The target is a DUF86 domain-containing protein from Thermocrinis.

Target sequence: MSKKRKDWRLYLLDMLECIKRIENYVEGLSYEQFLMDDKTKDAVVRNIEIIGEAARNIPKEIQTRYSHIPWAEIISTRHVIAHDYFDLDYEIIWSIIVQDIPVLKRELELILKEINNQPSFDL

Starting antibody Fv, numbered sequentially along each chain: VH: EVKLVESGPELKKPGETVKISCKASGFTLTKYAINWVKQAPGKGLKWMGWITTRWGFRTYADDFKGRFAFSLETSASTAYLQINNLKNEDTATYFCARDERGLFSLYYWGQGTTLTVSS VL: DIVMTQAPATLSVTPGDRVSLSCRASQSIGTNLYWYQQKSHESPRLLLKYASTLESGIPSRFSGSGSGSDFTLTINSVEPEDVGMYYCQNFHDLQMTFGGGTKLEIK

A model of the two together, with the target as the first chain:
Amino acid sequence: MSKKRKDWRLYLLDMLECIKRIENYVEGLSYEQFLMDDKTKDAVVRNIEIIGEAARNIPKEIQTRYSHIPWAEIISTRHVIAHDYFDLDYEIIWSIIVQDIPVLKRELELILKEINNQPSFDL
Amino acid sequence: EVKLVESGPELKKPGETVKISCKASGFTLTKYAINWVKQAPGKGLKWMGWITTRWGFRTYADDFKGRFAFSLETSASTAYLQINNLKNEDTATYFCARDERGLFSLYYWGQGTTLTVSS
Amino acid sequence: DIVMTQAPATLSVTPGDRVSLSCRASQSIGTNLYWYQQKSHESPRLLLKYASTLESGIPSRFSGSGSGSDFTLTINSVEPEDVGMYYCQNFHDLQMTFGGGTKLEIK
């Protein structure tokens, strides 16, 4: 019951909400300003991790339908950005913010638009 | 010193496949997107697309959807451009170039790989 | 997608001339415009970012202006070493587009 298609749409919305939060947190910041802002760094990392966890809950058949989205890499981001528990690579995190996140946002919005235009998608 | 070093010249026949490499040194490849740019002989620069280096999103310009594929080998610090089913119009110099932290300016360029496709 | 139009196609000048190269976008791109120089048999070289910001190491005789859809690269006093192709490039909606280029040559 927890894996119905209706439920996975909520995970897409969660990913988009996290993206919007990240965009708001870093608005107007340079990379150097981001590096000096421990609160913003922590908030961004938390939302990137939530994006990964939400993506993990997307059914495999949906991931396969949208295989141009790098689901495995998104899901495993924590393992890529951390050398150890206290040693995060903020240059990689910044790259995700400014280059990967805008592409992901566009792709998720296209999925939601497609779903809203095709009521039989649930089946 | 930041460098992008591309593979050497290629001579191919129509219908063949080529894989051009772009080896990064002096920086961590996974922190910067790699763009590919085509320049046919005597012609201007044409953006082919990019690959984001962390999540690996691939974006292709419309003219380069289909036969063109970008990939990364992060353990070798190398980006790749593969062109399948080569055509005569693929004859060009192919550049890799690095974005600068999402500024979408291309400051670092490879030296270019010359591809000649002829029967 | 955005079309970038550069004019003139070829510009023949005398050393010391002040010259202007035009780049027009088919729709507004704000200041998301970049200028490159490419000398014969070389890779492109970034000259300006954000329409008007001079890249480090580029001579001060180069300058840029414009916003929206109409942009200009100015070389205040052309030197013989400035011979080459000049390209504008935009970024818009996750796409990059180069203009067709302007060839700068010495008479």

All structures and binding outcomes here are computational predictions, and none comes from an assay.

## Mutant 1: heavy-chain R101M

Heavy-chain Arg101, in CDR-H3, lay against the target's Tyr31 and Trp94 and formed a salt bridge with its Glu91. After R101M, the binder was predicted to hold the target more loosely than the template, the best design so far, did. Methionine still touched all three residues but could not form the salt bridge, which suggests that the charge mattered.

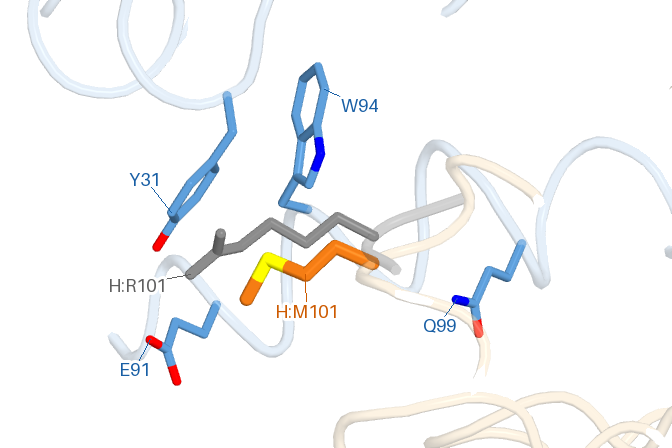
Heavy-chain R101M near target Tyr31, Glu91, Trp94 and Gln99, with the old side chain gray, the new one orange and target residues blue. In every panel, a dashed line is a polar contact in that particular model; the discussion ignores those that don't recur across predictions.

## Mutant 2: heavy-chain R101N, light-chain L94W

R101N replaced the same arginine, and L94W replaced light-chain Leu94, which rested on the target's Pro102, Val103 and Arg106. With both present, predicted binding appeared greatly diminished. No reliable bound arrangement emerged, so the lost charge and the added bulk could not be assessed separately.

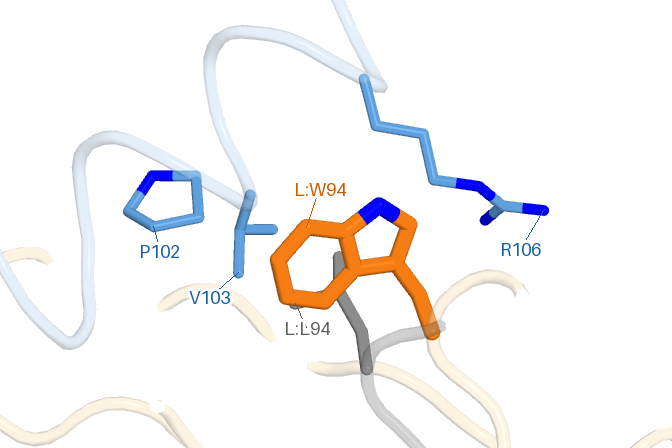
Light-chain L94W with target Pro102, Val103 and Arg106.

## Mutant 3: heavy-chain F57Q

Heavy-chain Phe57, in CDR-H2, covered the target's Ile69, Pro70, Asp100, Val103 and Leu104. Under F57Q, predicted affinity fell sharply. The binder could not be placed with confidence. Polar, flexible glutamine was probably a poor substitute for a flat ring on this mostly hydrophobic patch.

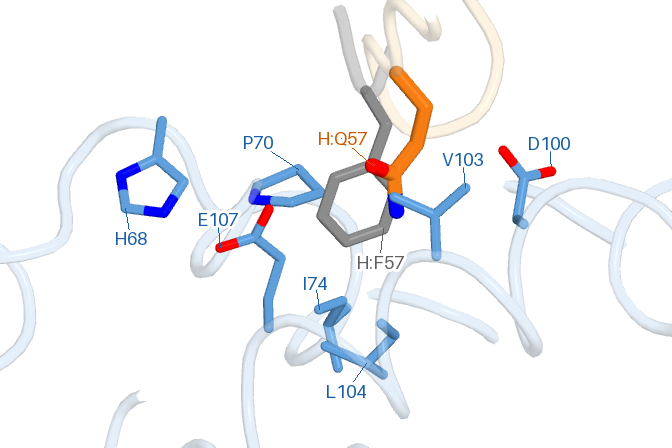
Heavy-chain F57Q amid target residues including Pro70, Val103 and Leu104.

## Mutant 4: heavy-chain W50L and R101N

Heavy-chain Trp50 leaned on the target's Gln99, while heavy-chain Arg101 paired with its Glu91. After W50L and R101N, the modelled grip was looser than the template's. The binder shifted, leaving its Leu50 grazing target Val80 and its Asn101 grazing target Ala72 and Ile75. Either shortened side chain could have unseated it.

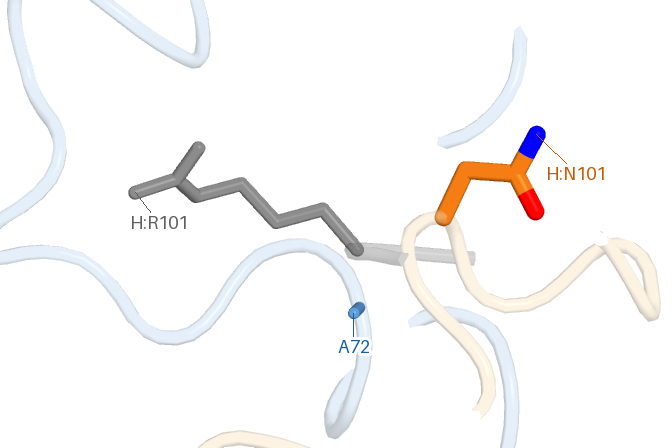
Heavy-chain R101N near target Ala72, with the old binder laid onto the new pose.

## Mutant 5: heavy-chain K31S

Heavy-chain Lys31, in CDR-H1, formed salt bridges with the target's Asp89 and Glu91, lay against Glu91 and Ile92, and made a backbone hydrogen bond to Ser95. With K31S, predicted binding appeared unaffected, and the template stayed. Serine kept the backbone bond and touched Glu91. The lysine's salt bridges seemed dispensable, perhaps because water competes well for exposed charges.

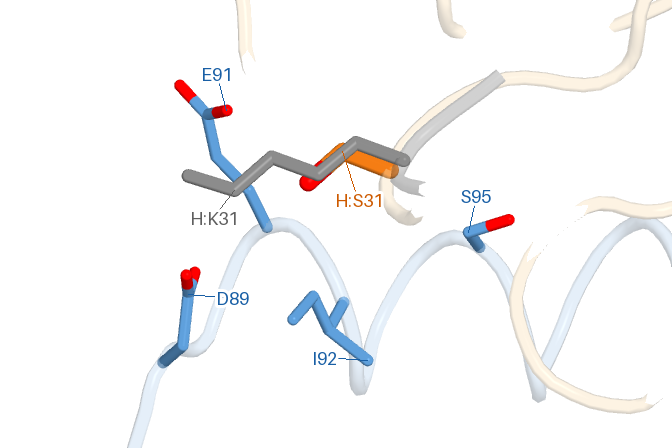
Heavy-chain K31S with target Asp89, Glu91, Ile92 and Ser95.

## Mutant 6: light-chain D93N

Light-chain Asp93, in CDR-L3, only brushed the target's Arg106. Under D93N, computed affinity went up, and this mutant became the template. Asparagine also only brushed Arg106, so the contacts did not explain the gain.

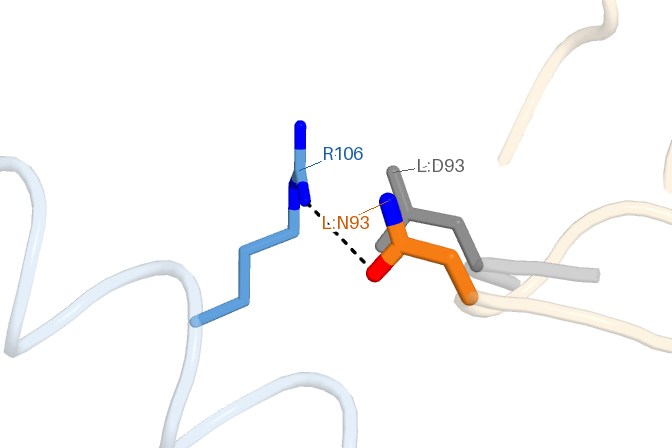
Light-chain D93N beside target Arg106.

## Mutant 7: heavy-chain R101A

In the new template, heavy-chain Arg101 still touched the target's Tyr31 and paired with its Glu91. After R101A, the binder was expected to hold on far more loosely. Alanine scarcely reached target Trp94, the binder moved, and other heavy-chain contacts with target Val80, Gln99 and Asp100 disappeared. Methionine had preserved the pose, so side-chain length probably seated the binder while charge added strength.

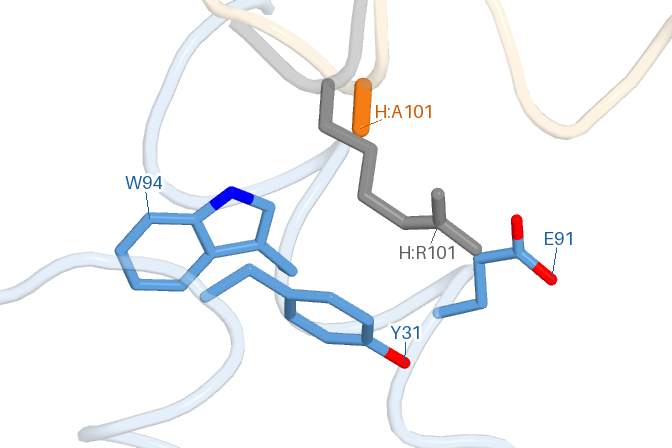
Heavy-chain R101A with target Tyr31, Glu91 and Trp94.

## Mutant 8: heavy-chain R54V

Heavy-chain Arg54, in CDR-H2, lay across the target's Val80, Ile92 and Ile96. In the presence of R54V, predicted binding appeared enhanced, and the replacement was carried forward. Valine gave up Val80 but kept both isoleucines. A compact hydrocarbon plausibly suited this greasy surface better than a long side chain with an unpaired charge.

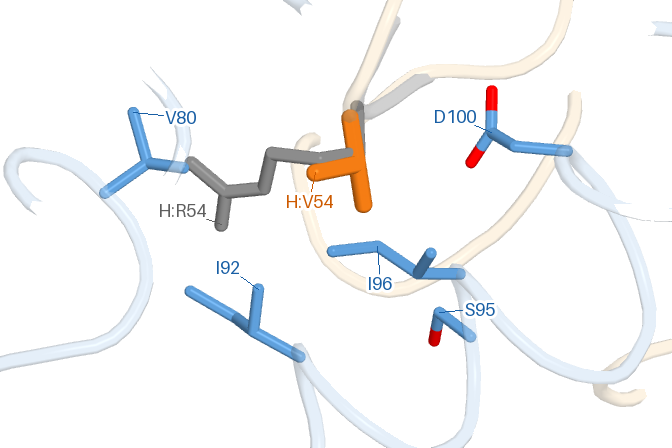
Heavy-chain R54V among target residues including Val80, Ile92 and Ile96.

## Mutant 9: heavy-chain G56E

Heavy-chain Gly56 made only glancing contact with the target's Pro70 and Asp100. Under G56E, computed affinity held steady, and the template was unchanged. Glutamate barely reached Asp100, and heavy-chain Phe57 lost its contact with that residue. The new side chain apparently found little to engage.

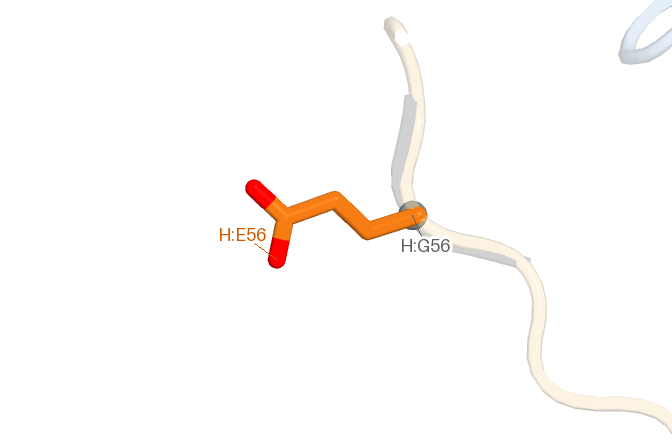
Heavy-chain G56E, with no target residue close enough to be drawn.

## Mutant 10: heavy-chain F104K, light-chain E55L

Heavy-chain Phe104 skimmed the target's Val98, and light-chain Glu55 had no lasting target contact. After F104K and E55L, the binder was predicted to hold on more tightly, and both entered the template.

Neither new side chain touched the target consistently. However, heavy-chain Thr53 gained hydrogen bonds to target Gln99 and heavy-chain Leu103 settled against it, while some packing on target Asp100 and Glu91 was lost. The effect may have been an indirect adjustment of the loops, and neither replacement could be credited alone.

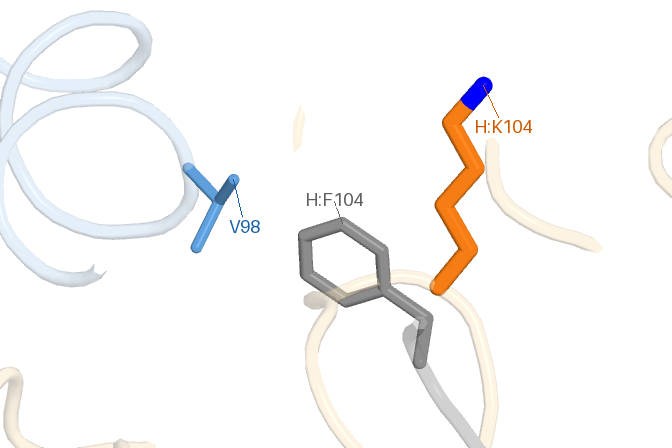
Heavy-chain F104K near target Val98.

## Mutant 11: light-chain N93R

By now, light-chain Asn93 made hydrogen bonds to the target's Arg106, one involving backbone. With N93R, modelled binding appeared unaffected, so asparagine stayed. The arginine lost those bonds and barely met Arg106, suggesting that they contributed little. Since asparagine had beaten aspartate and arginine matched asparagine, charge pairing did not account for this position's preferences.

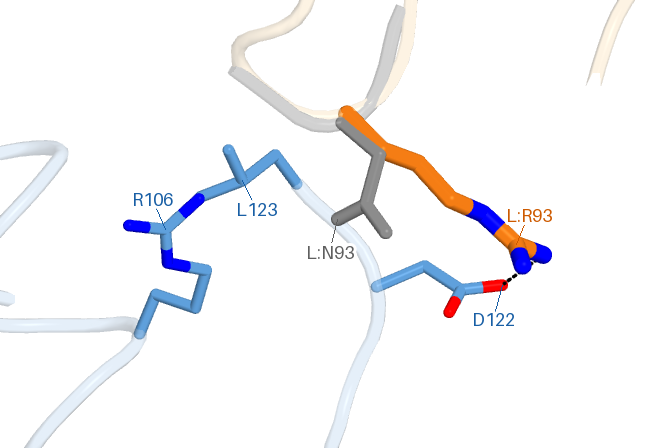
Light-chain N93R with target Arg106, Asp122 and Leu123.

## Mutant 12: light-chain L94F

Light-chain Leu94 still sat on the target's Pro102, Val103 and Arg106. Under L94F, predicted affinity went down. Phenylalanine touched the same residues, but the heavy chain lost its salt bridge to target Asp89 and some packing on target Gln99 and Tyr31. The larger ring may have nudged the binder out of its best fit, consistent with mutant 2, which carried tryptophan here alongside another replacement.

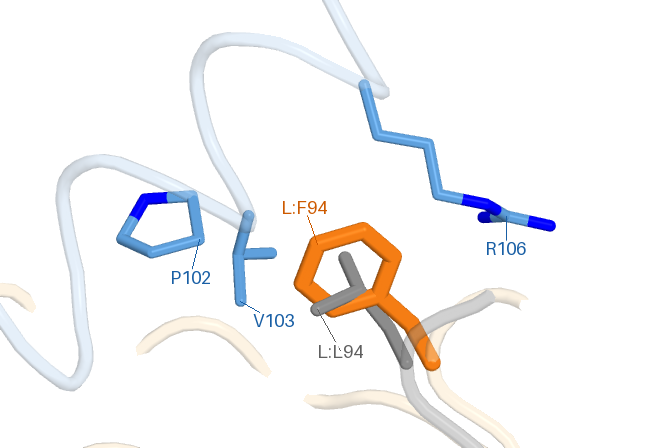
Light-chain L94F with target Pro102, Val103 and Arg106.

## Mutant 13: heavy-chain Y32F

Heavy-chain Tyr32 made a hydrogen bond to the target's Glu91. After Y32F, the modelled hold was about as tight as the template's, and tyrosine was retained. Phenylalanine lost the bond and only grazed target Gln99. The hydroxyl seemed optional, perhaps because heavy-chain Lys31 and Arg101 also engaged Glu91.

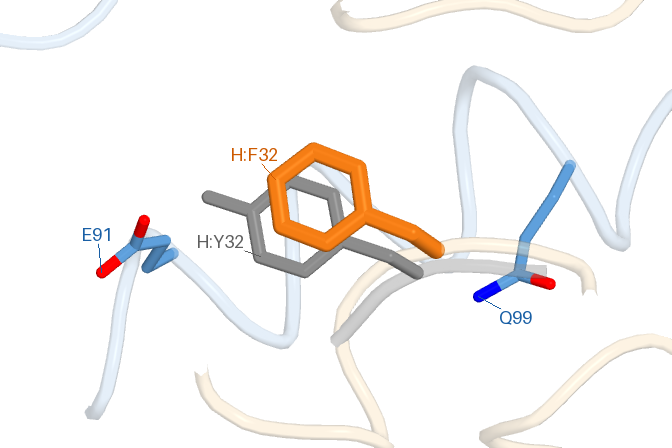
Heavy-chain Y32F with target Glu91 and Gln99.

## Mutant 14: heavy-chain F57Y

Heavy-chain Phe57 nestled against the target's Ile69, Pro70, Val103 and Leu104. In the presence of F57Y, predicted binding appeared greatly diminished. Tyrosine lost Ile69 and met target Glu107 instead, while heavy-chain Trp50 lost target Val103. The added hydroxyl probably displaced the ring. As with glutamine, a polar group seemed ill suited to this patch.

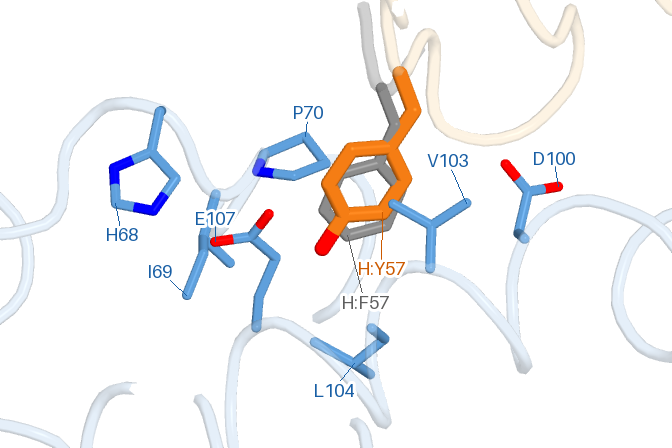
Heavy-chain F57Y amid target residues including Ile69, Pro70, Val103, Leu104 and Glu107.

## The overall best design

The best design was mutant 10, carrying heavy-chain R54V and F104K with light-chain D93N and E55L. It was predicted to bind far better than the starting antibody, through a confidently modelled interface.

Final sequence: VH: EVKLVESGPELKKPGETVKISCKASGFTLTKYAINWVKQAPGKGLKWMGWITTVWGFRTYADDFKGRFAFSLETSASTAYLQINNLKNEDTATYFCARDERGLKSLYYWGQGTTLTVSS VL: DIVMTQAPATLSVTPGDRVSLSCRASQSIGTNLYWYQQKSHESPRLLLKYASTLLSGIPSRFSGSGSGSDFTLTINSVEPEDVGMYYCQNFHNLQMTFGGGTKLEIK

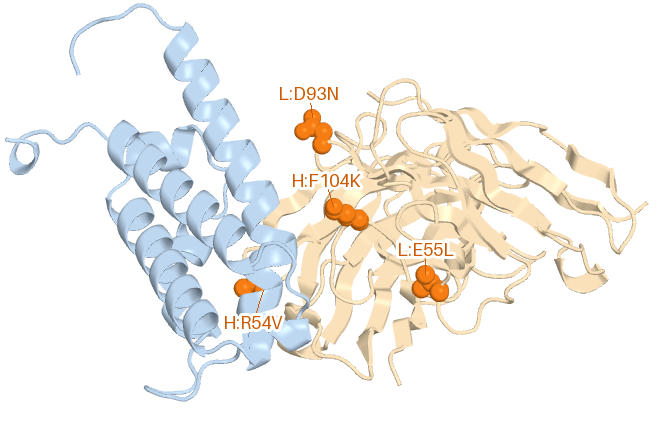
The final complex, with the target pale blue, the binder pale orange and side chains that differ from the start as orange spheres.

## What this target wants

The predictions favored a hydrophobic CDR-H2 against the target's helical face. At heavy-chain position 57, phenylalanine suited target Ile69, Pro70, Val103 and Leu104, and at position 54, valine suited target Ile92 and Ile96. Heavy-chain Trp55 was never replaced, but it made the broadest contacts, including target Ile74, Ile96, Ile101 and Leu104, with hydrogen bonds to Thr77 and Asp100. Target Gln99 drew hydrogen bonds from heavy-chain Ala33 and Thr53.

On either side, the predictions favored a long, positive arginine at heavy-chain 101 for target Glu91 and Tyr31, and a moderately sized leucine at light-chain 94 for target Pro102, Val103 and Arg106. Heavy-chain 31, 32 and 56 tolerated the replacements tried, and the pair of heavy-chain Lys104 and light-chain Leu55 helped without steady target contact. The changes to avoid, by these predictions, were polar groups at heavy-chain 57, short or neutral side chains at heavy-chain 101, aromatic bulk at light-chain 94 and a return to aspartate at light-chain 93.